Interviewer: What is the target?

Designer: A haloacid dehalogenase from the Parcubacteria group, possibly just one domain of it.

Interviewer: These are the starting sequences.

Target: MNNLLKKSIKKYQKVQDLAYGVQKLSNKIRTKSKEAIALLRRDNIKESKKNIKETEELFKLINKIIKKNRELLNQSFYKEAVEEYIEAITYFNFLTSSKTKIPDFIKVGAEEIISGTCDFTGELVRRAVTIANLKNLQDLTLYQKAVENVAQELTKVGFRGKLRQKYDEVERNLRKLEDILYDIKLKK

Binder: SREAYLERVFRELKRRSRGHPPAERELNALLGRFNFFVDFIGGVERSVFEVFKEALRSLAERYLQ

Where is the site?

Designer: On target helices bearing F94, D139, L142 and K145, plus the loop from T96 to K99. The binder's second and third helices lie against it. Every structure and binding outcome here is a computational prediction, with no assay behind it.

Interviewer: Each mutant is built on the best design so far, the parent. Estimate what R33K+F36R+F37V+E45R does to binding.

Designer: It likely impairs it greatly. No reliable pose emerges. In the parent, binder R33 and E45 form salt bridges with target D139 and K145, while F36 and F37 cover target F94. Reversing a charge and removing aromatic rings could both hurt.

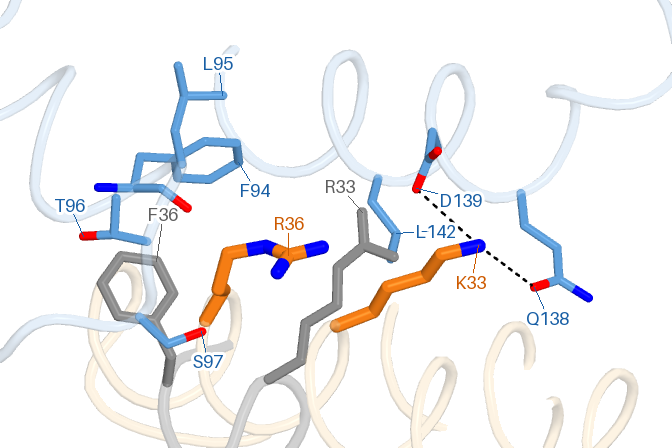
F36R and R33K near target F94 and D139, with old side chains gray, new ones orange and target residues blue. In every panel, a dashed line is a polar contact in that particular model; the text counts only contacts that most of the models share.

Interviewer: Does F37W weaken or strengthen the grip?

Designer: It weakens the predicted grip sharply. Binder F37 rests against target F94 and L142, and tryptophan yields no dependable pose, perhaps because its larger ring does not fit.

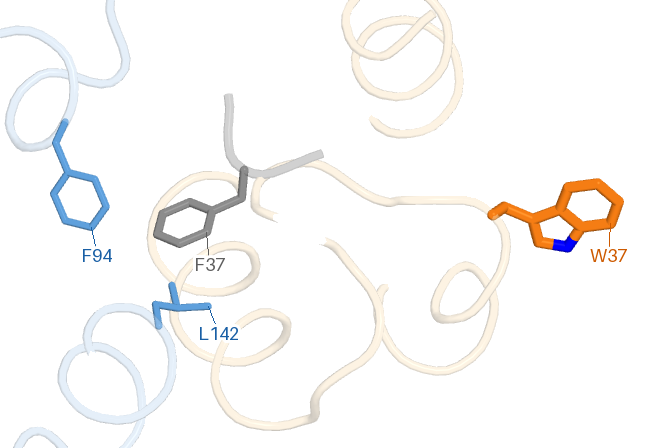
F37W laid onto the parent's pose, beside target F94 and L142.

Interviewer: True or false: with F36M, the binder falls short of the parent.

Designer: True, it is predicted to bind less well. Methionine keeps target F94 and S97 but loses N93 and S98, although binder F37 gains target A146. A flexible chain probably covers this surface less well than a flat ring.

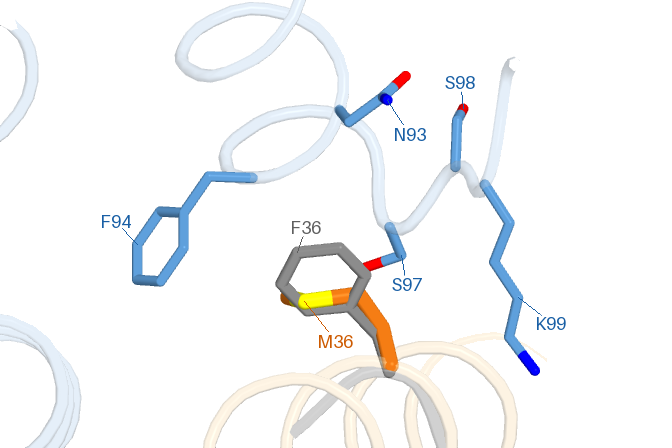
F36M beside target N93, F94, S97 and S98.

Interviewer: Is L31K+E45S an upgrade or a downgrade?

Designer: A large predicted upgrade, and the new parent. Binder K31 reaches target S97, where leucine had no steady contact, while S45 gives up the salt bridge to target K145. The pose shifts: binder R33 gains a hydrogen bond to target F94's backbone, F36 now meets target F94, F120 and A146, and F37 meets target K145, A146 and N149. The new seating may explain the gain, but neither substitution can claim it alone.

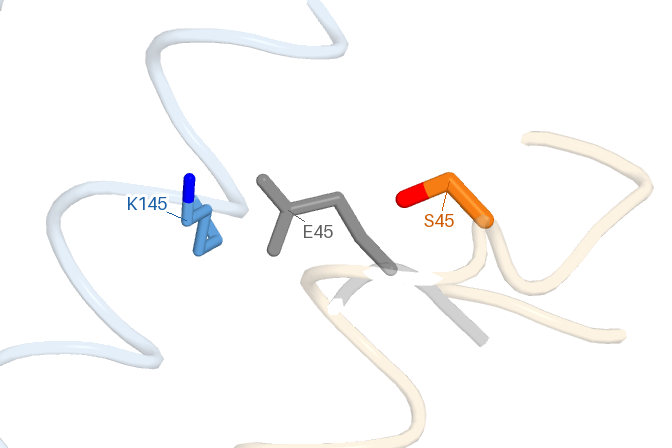
E45S beside target K145.

Interviewer: What effect would you expect from R33K+V51T?

Designer: It likely impairs binding. At binder position 33, lysine keeps the salt bridge to target D139 but loses arginine's hydrogen bond to Y143. T51 touches target T141 and L142, as valine does. This pair alone cannot show which is responsible.

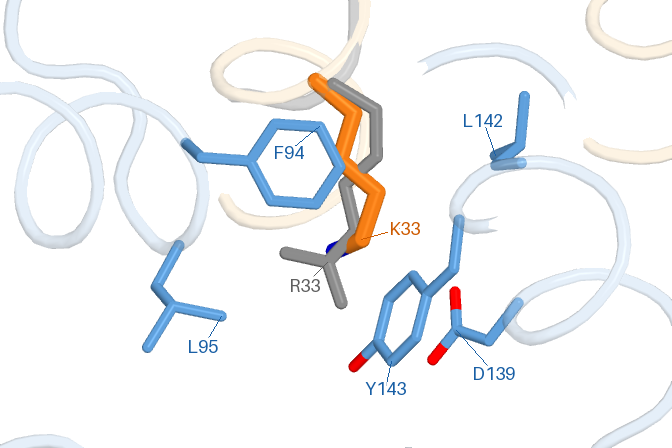
R33K among target F94, D139, L142 and Y143.

Interviewer: Does F36V tighten or loosen the hold?

Designer: It loosens it greatly in the prediction, leaving no trustworthy pose. Valine is presumably too short to span target F94, F120 and A146 as the ring does.

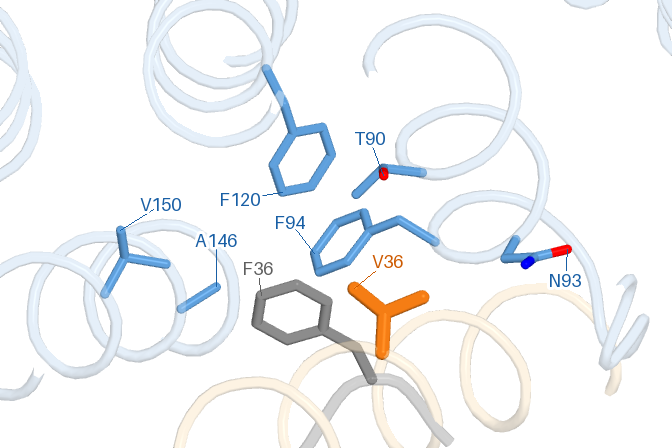
F36V laid onto the parent's pose, near target F94, F120 and A146.

Interviewer: True or false: A29L+E54G binds less well than the parent.

Designer: True, as modelled. Binder position 29 only grazes target F94 and L95 either way. G54 trades packing against target Q138 for a backbone hydrogen bond, and binder R33 loses its bond to target Y143. Glycine may also destabilize the third helix.

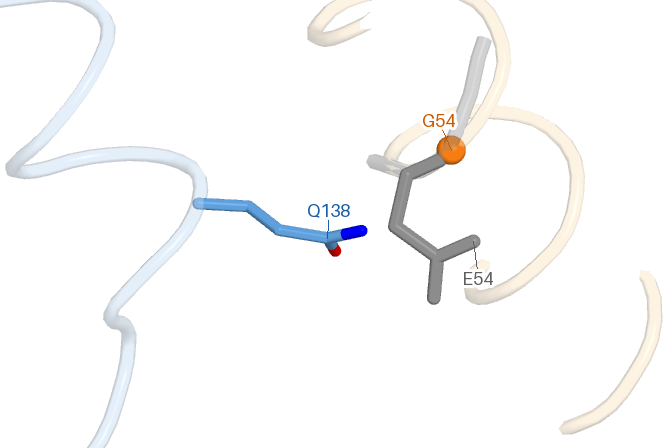
E54G beside target Q138.

Interviewer: Is A29W+F36V+F40N+A55H a step up or down?

Designer: A long predicted step down. Binder F40 lies against target T90 and T117, whereas asparagine hardly reaches T90. V36 exchanges target A146 for N93, and W29 stays peripheral. New hydrogen bonds, including binder H55 to target Q138's backbone, apparently cannot offset the lost rings.

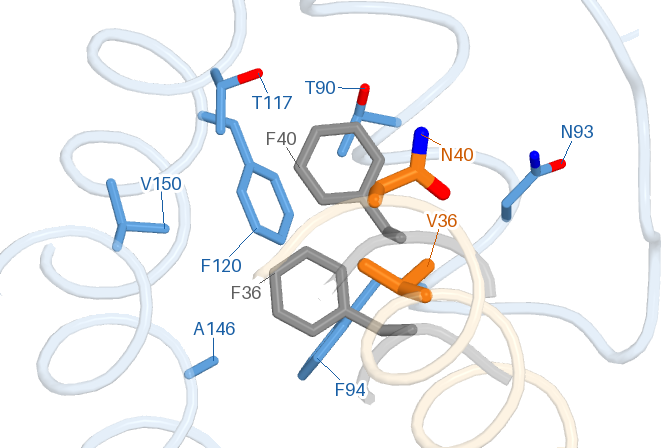
F36V and F40N near target T90, F94, T117 and F120.

Interviewer: Estimate the effect of E26Y+R33Y+F37N+V48I.

Designer: It likely impairs binding severely. No convincing pose remains. Binder Y33 cannot form a salt bridge with target D139, and N37 lacks the ring that lies along target K145, A146 and N149. Either could matter, though the substitutions are not separated.

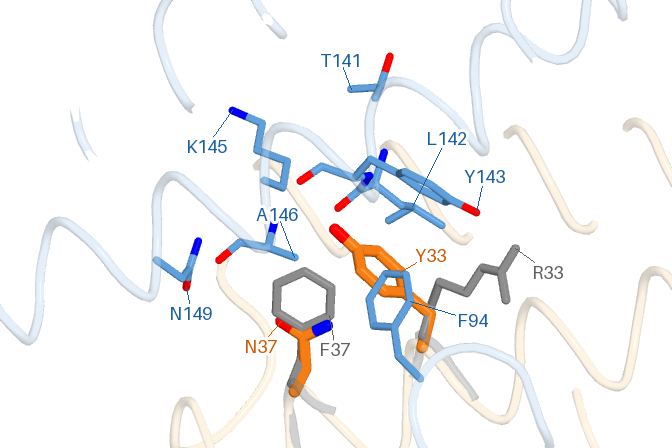
R33Y and F37N laid onto the parent's pose, near target F94, Y143, K145 and N149.

Interviewer: Does F37V alone strengthen or weaken the grip?

Designer: It weakens the computed grip greatly. Valine touches only target L142, and the pose shifts: binder F36 returns to target N93, S97 and S98, while K31 loses target S97. The ring at 37 seems to help hold the parent's seating.

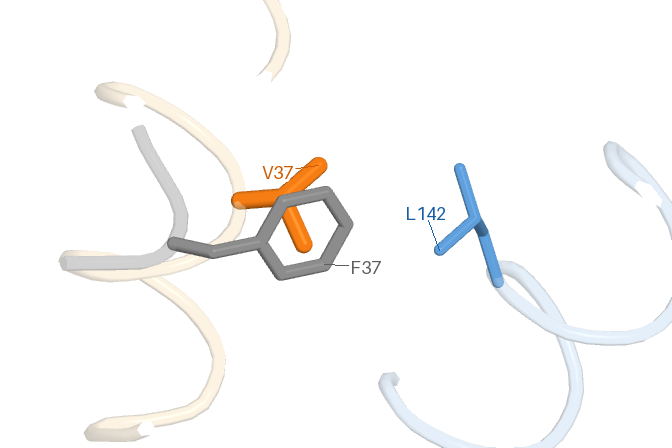
F37V beside target L142, with the old binder laid onto the new pose.

Interviewer: True or false: A29V+K31Y+F52L+E54R loses ground to the parent.

Designer: True, it is predicted to bind far less well. Binder Y31 still meets target S97, and L52 still meets target L142. V29 stays marginal, R54 only brushes target Q138, and R33 loses its bond to target Y143. These modest changes do not explain so large a drop.

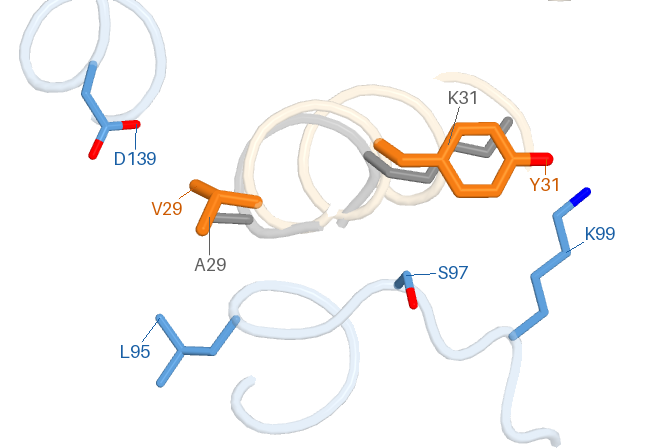
K31Y and A29V near target L95, S97, K99 and D139.

Interviewer: Upgrade or downgrade for F36Q+V51L?

Designer: A major predicted downgrade, without a credible pose. Binder Q36 brings a polar amide to the hydrophobic patch at target F94 and F120, and L51 adds bulk beside target T141 and L142. Other losses at position 36 make glutamine the likelier cause.

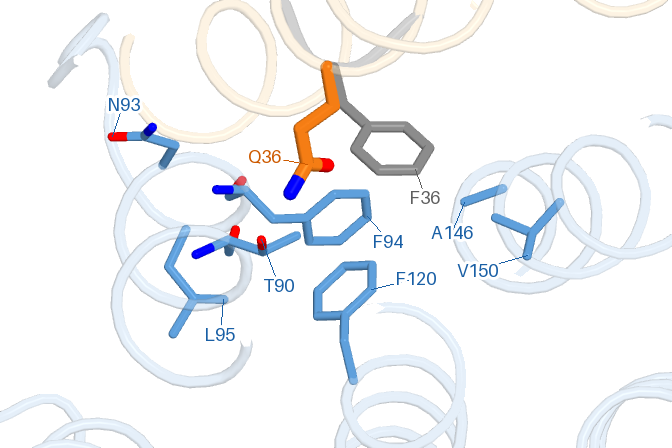
F36Q laid onto the parent's pose, near target F94, F120 and A146.

Interviewer: How should G32Y+N35K+F37Q+A55N affect binding?

Designer: It likely impairs it badly. The mutant finds no reliable pose. In the parent, binder G32 and N35 hydrogen-bond to the backbone of target T96 and S97, respectively. Tyrosine may crowd that loop, lysine may repel target K99, and the ring at 37 is gone too.

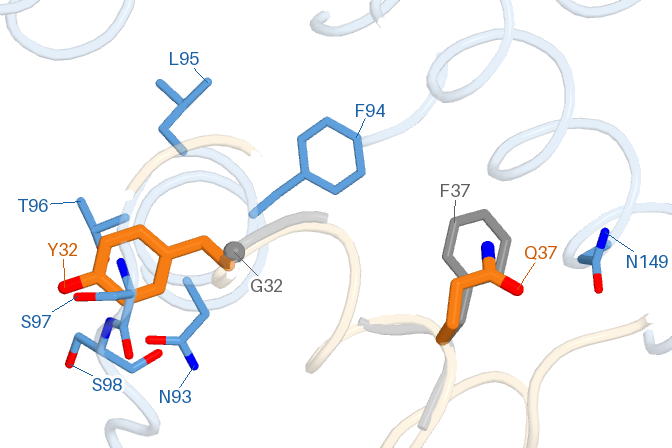
G32Y and F37Q laid onto the parent's pose, near target T96, S97 and N149.

Interviewer: Does V51T alone weaken or strengthen the grip?

Designer: It strengthens the predicted grip and becomes the parent. Threonine keeps valine's shape and its contacts with target T141 and L142. Its hydroxyl may suit this partly polar edge, but no new contact explains the gain. The result points to R33K as the liability in the earlier pair.

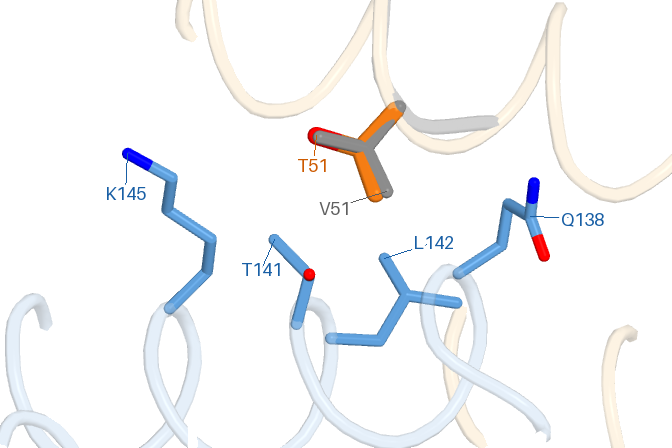
V51T beside target Q138, T141, L142 and K145.

Interviewer: True or false: K31L+V48W binds less well than this parent.

Designer: True, far less well by prediction, and no firm pose appears. The mutant removes the binder lysine touching target S97 and puts a bulky ring where V48 meets target K145. Crowding is plausible, but either substitution could contribute.

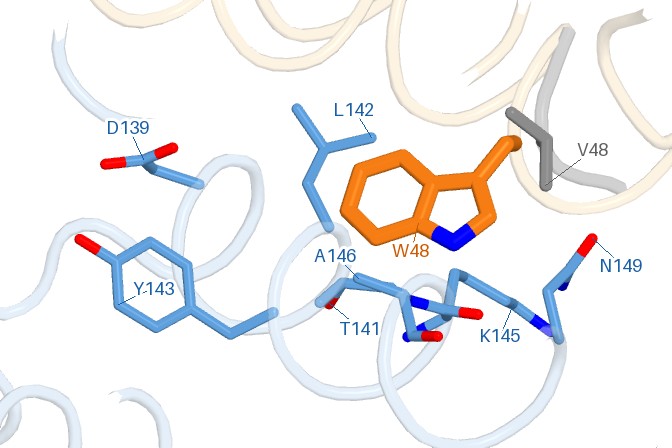
V48W laid onto the parent's pose, near target L142, K145 and N149.

Interviewer: Is H20N+N28D+A29G+S45E an upgrade or a downgrade?

Designer: A predicted upgrade, so it becomes the parent. Binder E45 returns, now hydrogen-bonding to target N149 despite the like charge of E148, and L30 gains target D139. D28 keeps asparagine's hydrogen bonds to target S97, while N20 and G29 contribute little contact. Binder R33 loses its bond to target Y143, so that bond appears dispensable. No single substitution earns the credit.

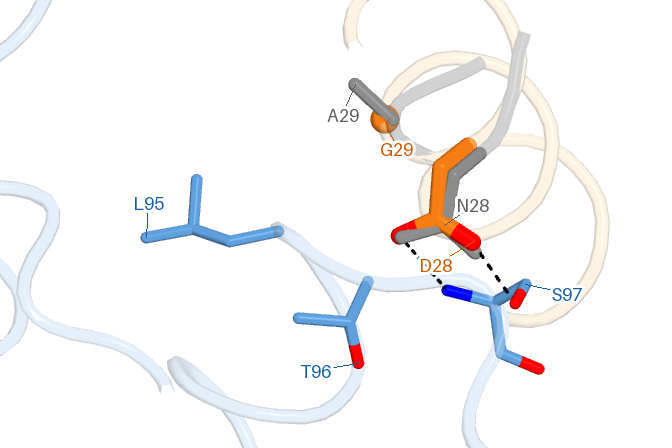
N28D and A29G beside target L95, T96 and S97.

Interviewer: Estimate whether V48T improves, impairs or maintains binding.

Designer: It likely maintains it, and the parent stays. Threonine only skims target L142 and K145, where valine packs against K145. Target Q138 gains binder T51 but loses A55, and the small shifts may cancel.

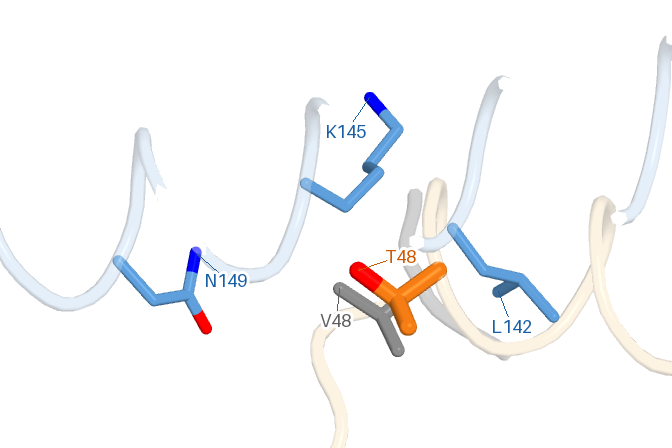
V48T beside target L142, K145 and N149.

Interviewer: Which design comes out best overall?

Designer: The one carrying H20N+N28D+A29G+L31K+V51T, with glutamate restored at 45. It is predicted to bind far better than the start, with a confidently modelled interface.

Final binder: SREAYLERVFRELKRRSRGNPPAERELDGLKGRFNFFVDFIGGVERSVFETFKEALRSLAERYLQ

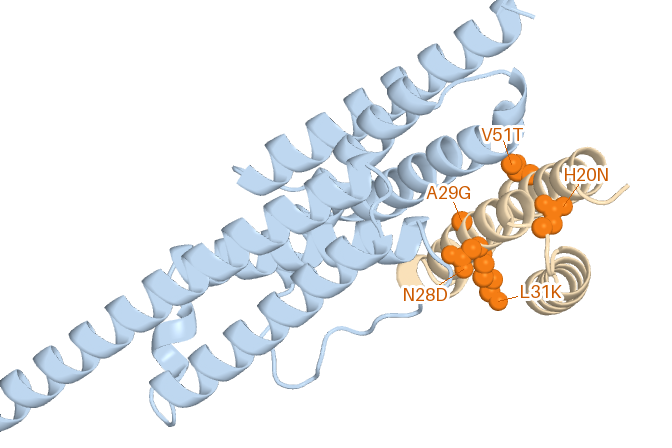
The final complex, with the target pale blue, the binder pale orange and side chains that differ from the start as orange spheres.

Interviewer: What does this target want from a binder?

Designer: The predictions favor phenylalanine at binder position 36, against target F94, F120 and A146, and at 37, along target K145 to N149. They favor arginine at 33, pairing with target D139, and threonine at 51, beside target T141 and L142. Valine or threonine serves at 48.

With less direct evidence, they support hydrophobic rings at binder 40 and 52, K31 against target S97, polar D28 and N35 bonding to that same residue, and D39 pairing with target K99. Above all, they disfavor replacing F36 or F37, where every alternative tried fares worse. Extra bulk at 32 or 48 also looks risky, though it appears only in combinations.